# Shaping a nanobody against a Campylobacter acetyltransferase

An isoleucine on an exposed β-strand marks the middle of this site, offering both a hydrophobic side chain and free backbone groups for hydrogen bonding. It belongs to a GNAT-family acetyltransferase from Campylobacter, and our binder is a 122-residue nanobody.

Target sequence: MKFIFKHFSSLSVSEFYEIIRLRIKIFVVEQKCAYEECDEKDKDAYFLMVLSDDAQLVGTLRILKRGVSFPQISIGRVAVDARYRGQRIARQMLEAAINFYC

Starting nanobody: QVQLVESGGGVVQAGGSLRLSCAASGSSGIIFIMAWYRQAPGNVRRLVAAILVVNGKTNYEDSVRGRFTISRDNAENTVSLQMNSLKPEDTAIYYCNVKSTKLGGPDDLSSWGQGTQVTVSS

Modelled complex:
Amino acid sequence: MKFIFKHFSSLSVSEFYEIIRLRIKIFVVEQKCAYEECDEKDKDAYFLMVLSDDAQLVGTLRILKRGVSFPQISIGRVAVDARYRGQRIARQMLEAAINFYC
Amino acid sequence: QVQLVESGGGVVQAGGSLRLSCAASGSSGIIFIMAWYRQAPGNVRRLVAAILVVNGKTNYEDSVRGRFTISRDNAENTVSLQMNSLKPEDTAIYYCNVKSTKLGGPDDLSSWGQGTQVTVSS
């Protein structure tokens, strides 16, 4: 698997489409969580894209920078494709996000 | 939702020690930062110490570095603050704080305890 970090401004339209598709599939379709998916915070965010060996997006999260030290990191929109779920994948994603921020 | 229970506060003479403890419980979510803040009368709440759950990296306010130690017990999902060489200026309400994220949640959640009083007499 590949872990790729990009700021919103560096995402291609296709990359952002795939991020939103995965978020909607998990949050809205699977989990039935009814909240506004696009809340404008994405525009100031860094995104983690987790790609499978066949280049499919299987995991994502967003990072909002709220300060200068690690206690001020904000991480949200954590989604993992059902086929790749386990506490280890999500923990690896969180670890990577913290290491990227710091 | 993460629920926090603090303990270990009290009155101690200057130069003494106290150990604060905070037990985290609640529904699903991954806690990734645990911290202690304090608030003296008339002041804003300020970070004292924080620990990253994933790798144990710590951060301390300069005035407590070398005197206070933050630690975490994975088995009990508990964060502790060992406070040594206490000074009157350490007098404050101490708050436990955790940051957690839910798989499939919007943004991370910052949860606070009710606070525990620490009073250091001269």

Every structure here is predicted, and every effect comes from comparing modelled interfaces rather than from measurement. Numbering is sequential along each chain, not Kabat or IMGT. Target residues are labelled as such; all others belong to the nanobody. Each candidate is built on the current lead, initially the starting design, and compared with it.

## The target's helix and strand edge

The first candidate combines Leu52Thr, Lys57Glu and Thr101Gln. In CDR2, Leu52 rests against target Phe70 and Ile98, while Lys57 grazes target Phe70 and Cys102. In CDR3, Thr101 meets target Leu94. Predicted affinity is sharply reduced, and the model cannot place the nanobody reliably. More polar side chains may suit this greasy surface poorly.

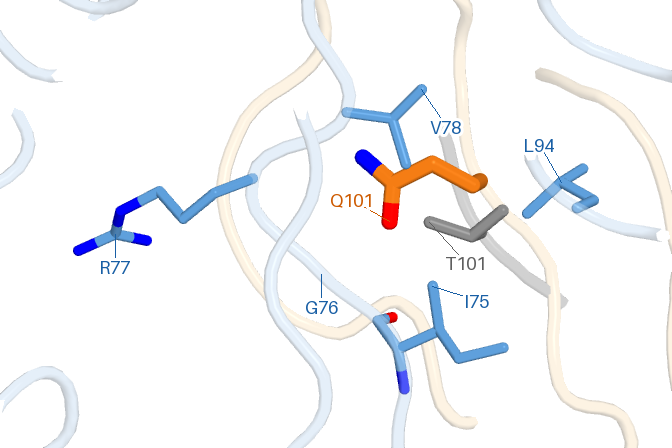
Thr101Gln near target Ile75, Val78 and Leu94, with the old side chain gray, the new one orange and target residues blue. Throughout, dashed lines are the polar contacts of just the one model drawn; the description keeps to bonds found in a majority of the models.

Next come Ile30Val and Asp108Glu. Ile30, in CDR1, touches target Leu94; Asp108 hydrogen-bonds to target Ser74 and the backbone of target Ile75. The pair is likely detrimental to binding. Val30 keeps its contact, but Glu108 loses the serine bond, suggesting that the longer acid fits less well.

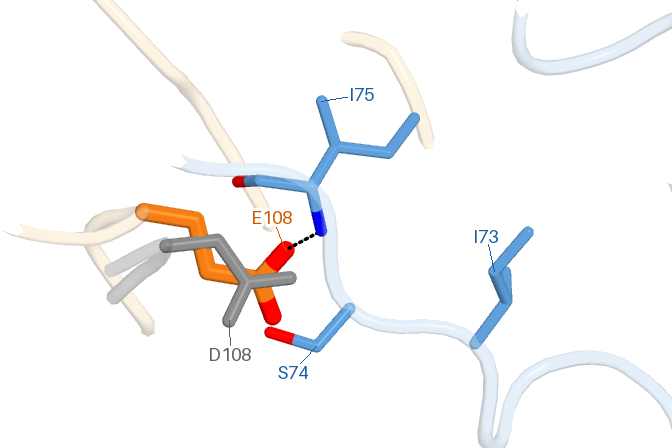
Asp108Glu beside target Ile73, Ser74 and Ile75.

Thr58Ala, Leu103Ala and Leu109Tyr follow. Thr58 skims target Phe70, Leu103 leans on target Val78, and Leu109 has no steady partner. In this variant, the modelled interaction is preserved, and the lead stays. Ala103 only brushes the target and the other two remain peripheral, so these side chains apparently contribute little here.

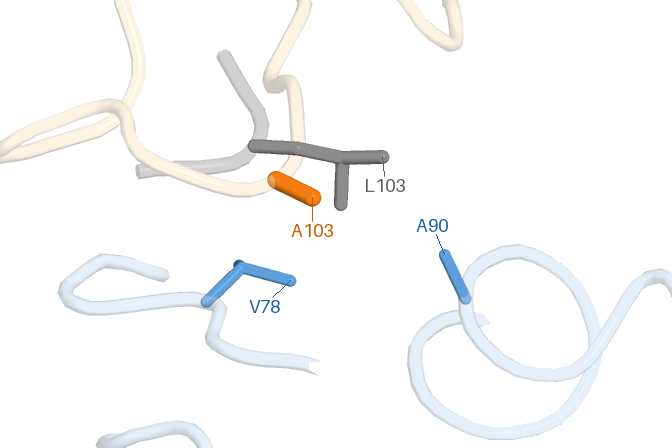
Leu103Ala near target Val78 and Ala90.

Lys57Trp and Asp108Phe put aromatic rings in place of the glancing lysine and the aspartate bonded to target Ser74 and Ile75. Their predicted effect is to weaken binding greatly, leaving no dependable pose. Phenylalanine cannot make the aspartate's side-chain hydrogen bonds, though tryptophan's bulk could also be responsible.

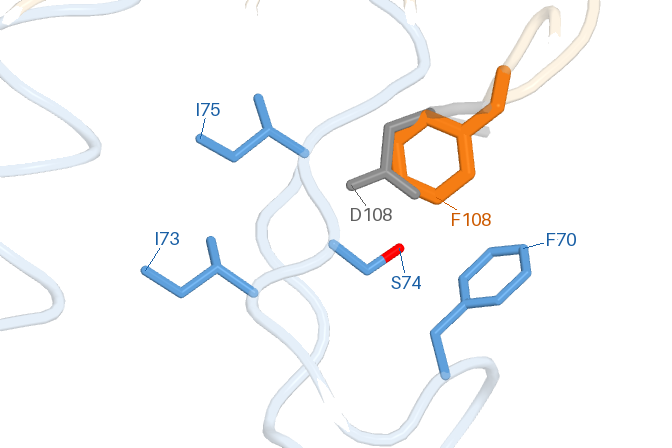
Asp108Phe with target Phe70, Ser74 and Ile75.

## Around target Ile75 and Val78

Now consider Phe32Tyr, Thr101Val and Lys102Tyr. Phe32 lies against target Ile75 and Ile98, Thr101 against target Leu94, and Lys102 just reaches target Val78. Predicted affinity improves, and this becomes the current lead. Tyr32 keeps the ring's packing and adds a hydrogen bond to the target Ile75 backbone, although Asp108 loses one there. Val101 touches target Ile75 and Leu94, while Tyr102 stays marginal. The added hydroxyl and the greasier valine are both plausible contributors.

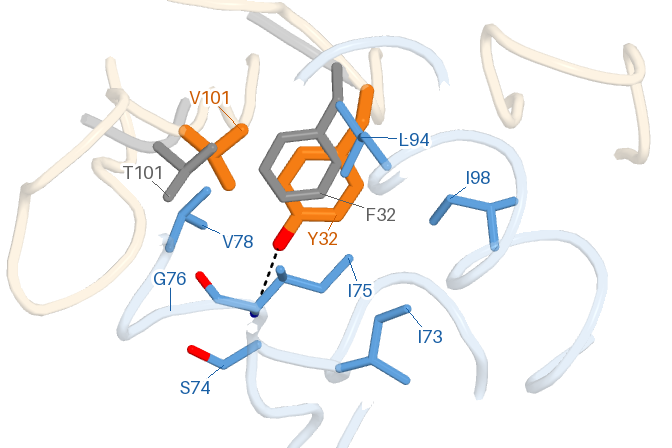
Phe32Tyr and Thr101Val among target Ile75, Leu94 and Ile98.

Ile51His, Tyr102Phe and Leu103Ile alter residues that respectively graze target Phe70, graze target Val78, and now lie against target Val80 and Arg85. The set is likely neutral for binding and is not kept. His51 has no lasting contact, Phe102 remains marginal, and Ile103 meets target Val80 and Ala90, apparently an even trade.

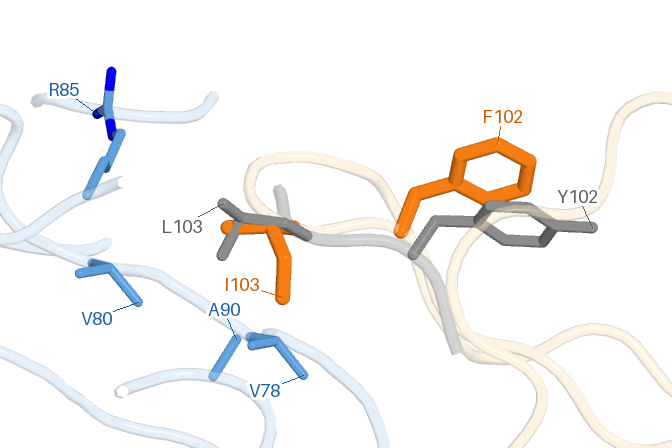
Leu103Ile and Tyr102Phe near target Val78, Val80, Arg85 and Ala90.

Tyr32Arg, Ala50Pro and Asp108Glu change both residues bonded to target Ile75, plus an alanine against target Phe70 and Pro71. The modelled interaction is severely weakened, with no trustworthy placement. Arginine brings charge to a hydrophobic patch and proline may distort the nanobody's strand; either could compound a poorly fitting glutamate.

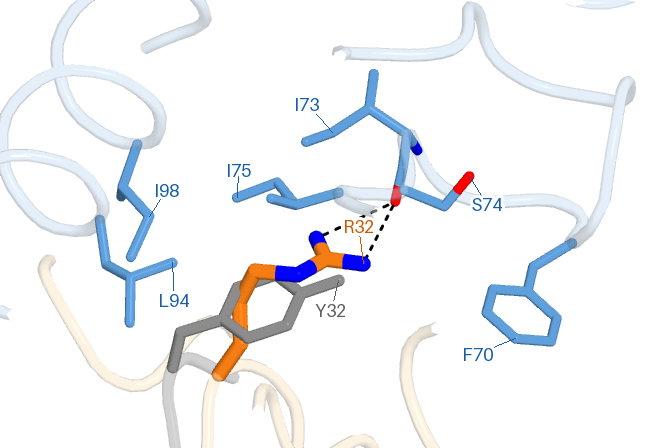
Tyr32Arg near target Ile75, Leu94 and Ile98.

Next are Lys99Ile, Tyr102Arg and Leu103Val. Lys99 hydrogen-bonds to the backbone of target Pro71 and Ile73, Tyr102 brushes target Val78, and Leu103 touches target Val80 and Arg85. Together they are predicted to strengthen binding, and all three enter the current lead. Ile99 gives up the lysine's bonds, Arg102 stays peripheral, and Val103 sits against target Val78 and Val80. Asp108 gains a salt bridge with target Arg66 and recovers its lost bond to target Ile75. Perhaps removing the lysine lets that arginine approach.

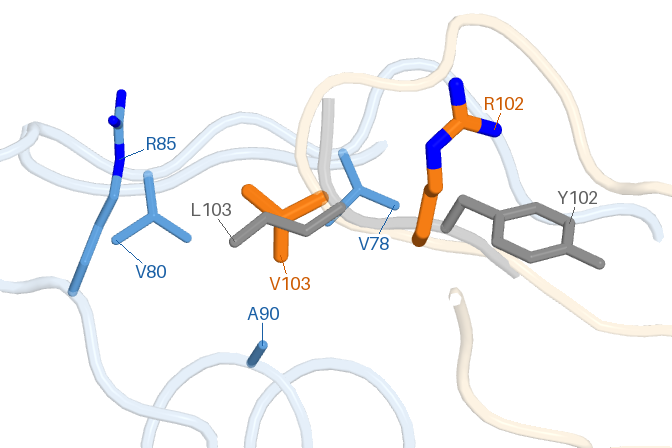
Leu103Val and Tyr102Arg near target Val78, Val80 and Arg85.

## CDR3 along target Arg77

Tyr32Leu, Gly105Arg and Asp107Glu replace the tyrosine bonded to target Ile75, a glycine skimming target Phe27, Arg77 and Val78, and an aspartate paired with target Arg62 and Arg77. Predicted affinity falls steeply. Leu32 cannot hydrogen-bond through its side chain, and Arg105 gains nothing. Glu107 loses target Arg62 and sits near target Asp39, where like charges probably repel.

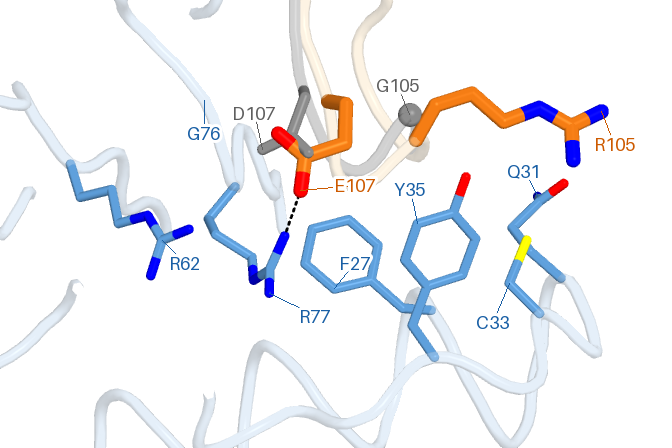
Asp107Glu and Gly105Arg near target Phe27, Arg62 and Arg77.

Asn59Lys comes with Pro106Phe. Asn59 hydrogen-bonds to the target Phe70 backbone; Pro106 rests on target Tyr35 and pairs its backbone with target Arg77. These mutations are likely detrimental to binding. Phe106 adds contact with target Phe27, but Lys59 loses the hydrogen bond. That loss, or the loss of proline's rigidity, may outweigh the extra packing.

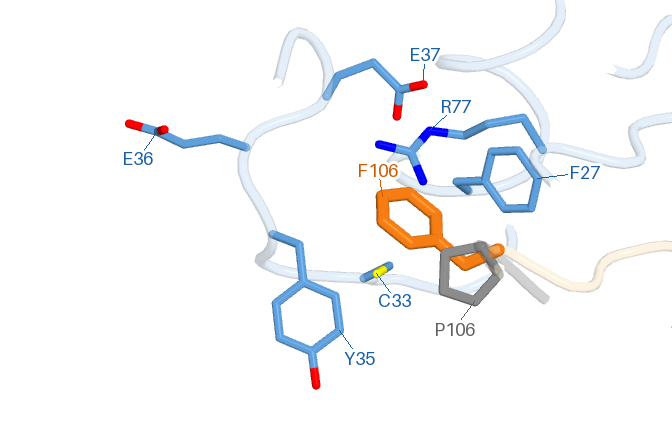
Pro106Phe among target Phe27, Tyr35 and Arg77.

Asn59Arg, Val101Gly and Gly104Pro affect the same asparagine, a valine against target Val78 and Leu94, and a glycine backbone-bonded to target Val78. The modelled interaction is weakened, and the pose shifts. Arg59 loses its hydrogen bond and Gly101 its packing. Pro104, lacking an amide hydrogen, touches target Ile26 while Gly105 takes over the strand pairing, a rearrangement that probably carries a cost.

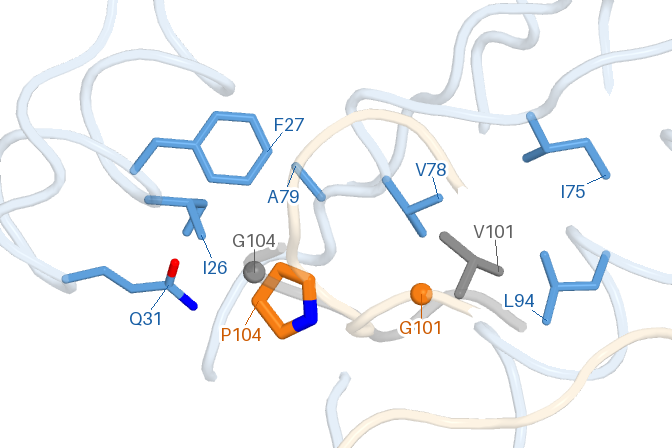
Gly104Pro and Val101Gly near target Ile26, Val78 and Leu94.

## Between target Ile73 and Ile98

Take Ser28Asp, Leu52Phe and Val54Leu. Ser28 has no stable contact, Leu52 touches target Phe70 and Cys102, and Val54 touches target Glu95 and Ile98. The expected effect is weaker binding. Asp28 stays free, Phe52 reaches target Ile73 and Ile98, and Leu54 adds target Leu94, while Ile30 loses target Ala90 and Arg91. These exchanges offer no clear explanation.

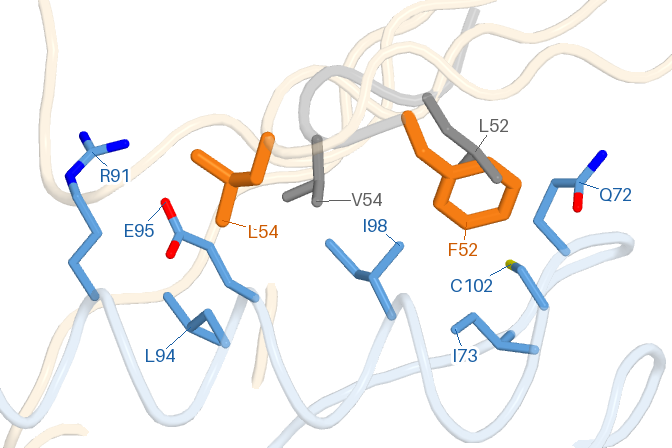
Leu52Phe and Val54Leu near target Ile73, Leu94, Glu95 and Ile98.

Tyr32His and Pro106Thr revisit the tyrosine bonded to target Ile75 and the proline on target Tyr35. Predicted affinity is greatly reduced. Thr106 keeps the backbone pairing, but His32 loses its hydrogen bond and Asp108 its salt bridge. Histidine may be too short to stand in for tyrosine, and threonine may loosen the loop.

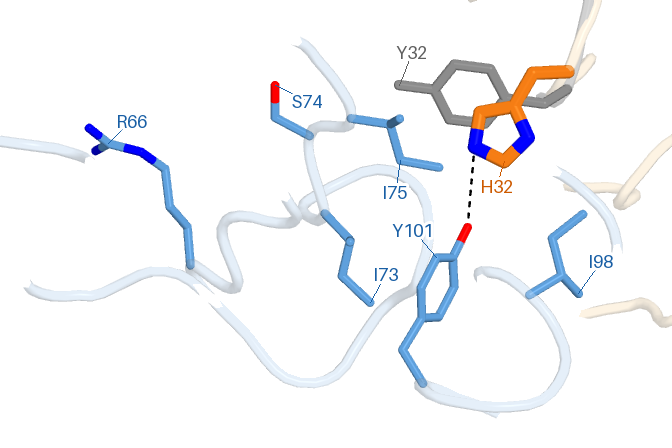
Tyr32His beside target Ile73, Ile75 and Ile98.

Ile99Trp, Val101Tyr and Asp108Trp enlarge three CDR3 residues. Ile99 grazes target Arg66, Val101 meets target Val78 and Leu94, and Asp108 bonds to target Arg66, Ser74 and Ile75. The combination is likely very detrimental to binding, and no credible pose emerges. The rings may crowd the strand while removing the aspartate's polar network.

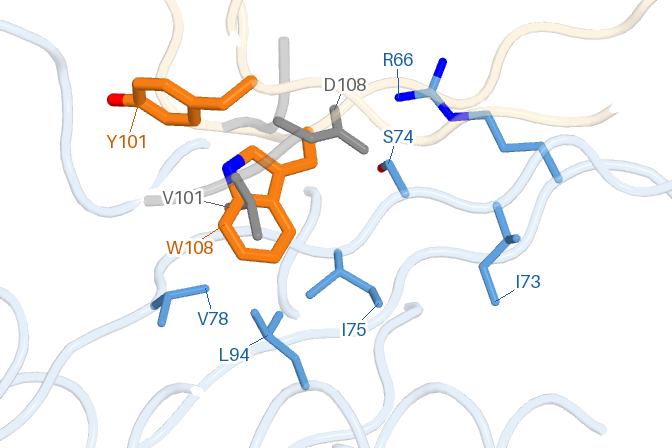
Asp108Trp and Val101Tyr near target Arg66, Ser74, Ile75 and Leu94.

Leu52Phe returns with Gly105Thr. The leucine touches target Phe70 and Cys102; the glycine skims target Phe27, Arg77 and Val78. The modelled interaction is strengthened, making this the current lead. Phe52 spans target Ile73, Ile98 and Cys102, framework Tyr37 reaches target Pro71, and Ile99 meets target Phe70. Thr105 makes only light contact but could steady the loop. Since Phe52 found the same partners in a losing candidate, its accompanying mutations seem to matter.

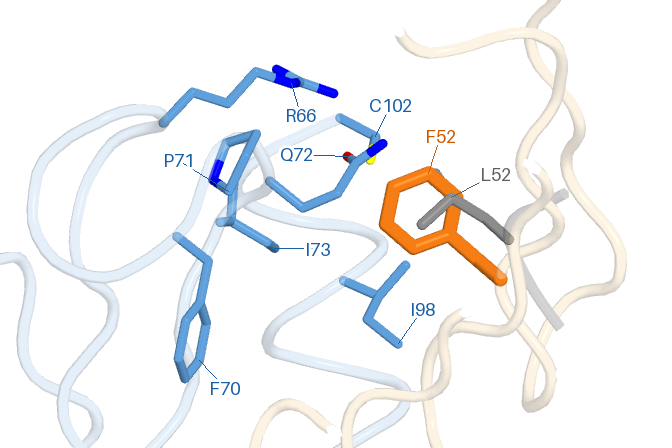
Leu52Phe among target Phe70, Ile73, Ile98 and Cys102.

## CDR1 and CDR2 along the target helix

Ile30Val, Val54Lys and Lys57Ser change residues touching, in turn, target Leu94, target Glu95 and Ile98, and target Cys102. They are predicted to weaken binding greatly, and the nanobody shifts. Val30 keeps its partner, Lys54 loses target Glu95 rather than forming a salt bridge, and Ser57 leaves target Cys102. Close packing may matter more here than a nearby opposite charge.

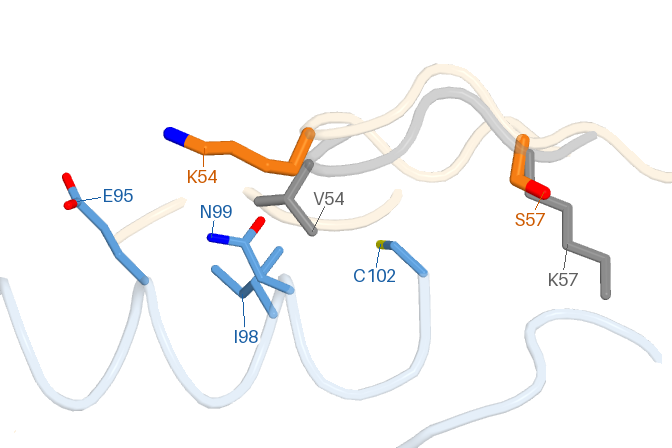
Val54Lys and Lys57Ser near target Glu95, Ile98 and Cys102, with the old binder laid onto the new pose.

Phe52Ile and Asn55Ile replace the ring spanning target Ile73, Ile98 and Cys102 and an asparagine hydrogen-bonded to target Asn99. Predicted affinity is reduced. Both isoleucines settle against target Ile98 alone, which apparently cannot replace the ring's reach and the polar bond.

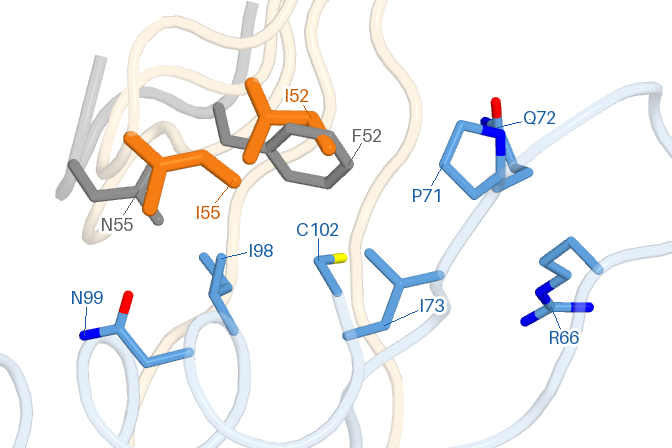
Phe52Ile and Asn55Ile near target Ile73, Ile98, Asn99 and Cys102.

Ile30Leu, Phe52Leu and Ile99Gly alter the isoleucine on target Leu94, that same ring, and the isoleucine now against target Phe70 and Gln72. They are likely strongly detrimental to binding. Leu30 adds target Ala90 and Arg91, but Leu52 loses target Ile73, Gly99 loses contact, and Asp108 loses a bond to target Ile75. The smaller side chains may leave a hollow.

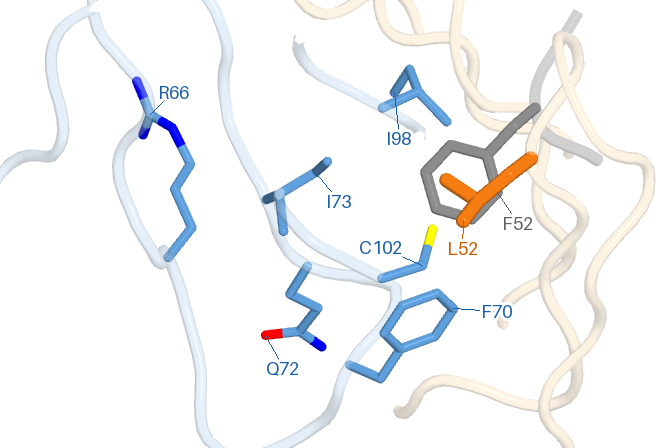
Phe52Leu among target Phe70, Ile73, Ile98 and Cys102.

Gly29Ala, Ile30Leu and Thr105Gly change a glycine with no steady partner, the isoleucine on target Leu94, and the threonine grazing target Phe27 and Val78. The modelled interaction is greatly weakened. Contacts change little, although Pro106 loses target Phe27, and they do not explain so large a drop. Altered loop shape or flexibility is one possibility.

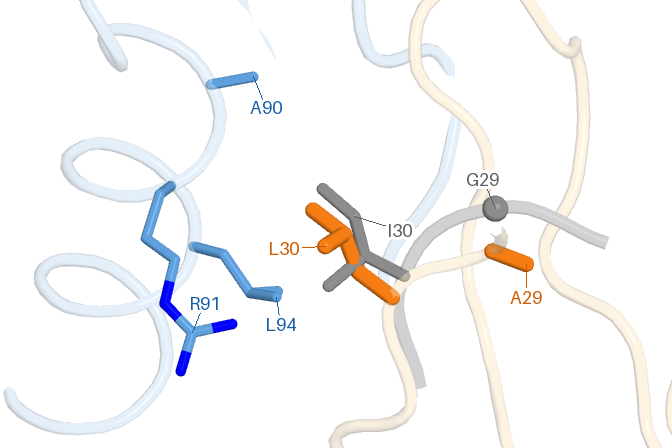
Ile30Leu and Gly29Ala near target Ala90, Arg91 and Leu94.

## The interface as a whole

The best design carries Phe32Tyr, Leu52Phe, Lys99Ile, Thr101Val, Lys102Arg, Leu103Val and Gly105Thr. Its interface is confidently modelled, and its predicted binding is far better than the starting nanobody's.

Final sequence: QVQLVESGGGVVQAGGSLRLSCAASGSSGIIYIMAWYRQAPGNVRRLVAAIFVVNGKTNYEDSVRGRFTISRDNAENTVSLQMNSLKPEDTAIYYCNVISVRVGTPDDLSSWGQGTQVTVSS

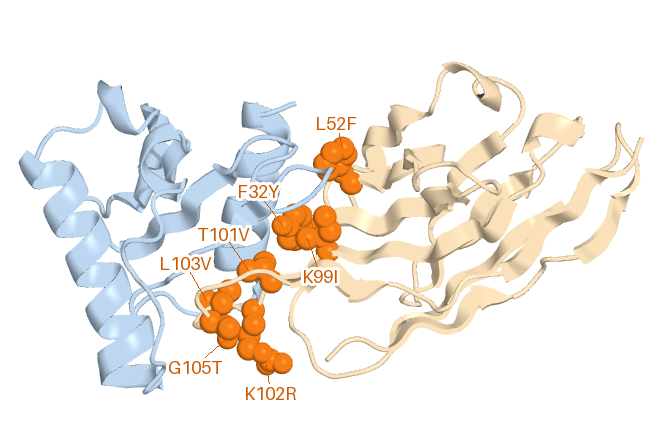
The final complex, with the target pale blue, the binder pale orange and side chains that differ from the start as orange spheres.

The predictions favor a binder that hydrogen-bonds along the target's exposed strand and covers the hydrophobic surface beside it. At target Ser74 and Ile75, they favor tyrosine at binder position 32 and a short acid at 108. Further along, Gly104 and Pro106 pair with the backbone of target Val78 and Arg77, and Asp107 supplies a salt bridge.

For packing, they favor phenylalanine at 52 between target Ile73 and Ile98, and compact, β-branched side chains at 30, 54, 99 and 101, with threonine at 105 and Asn55 facing target Asn99. Positions 102 and 103 appear more tolerant.

Because mutations came in groups, individual assignments remain inferences. Even so, the predictions argue against lengthening the acids, crowding the strand with large rings, putting charge on the hydrophobic face, or trimming its packing residues to glycine.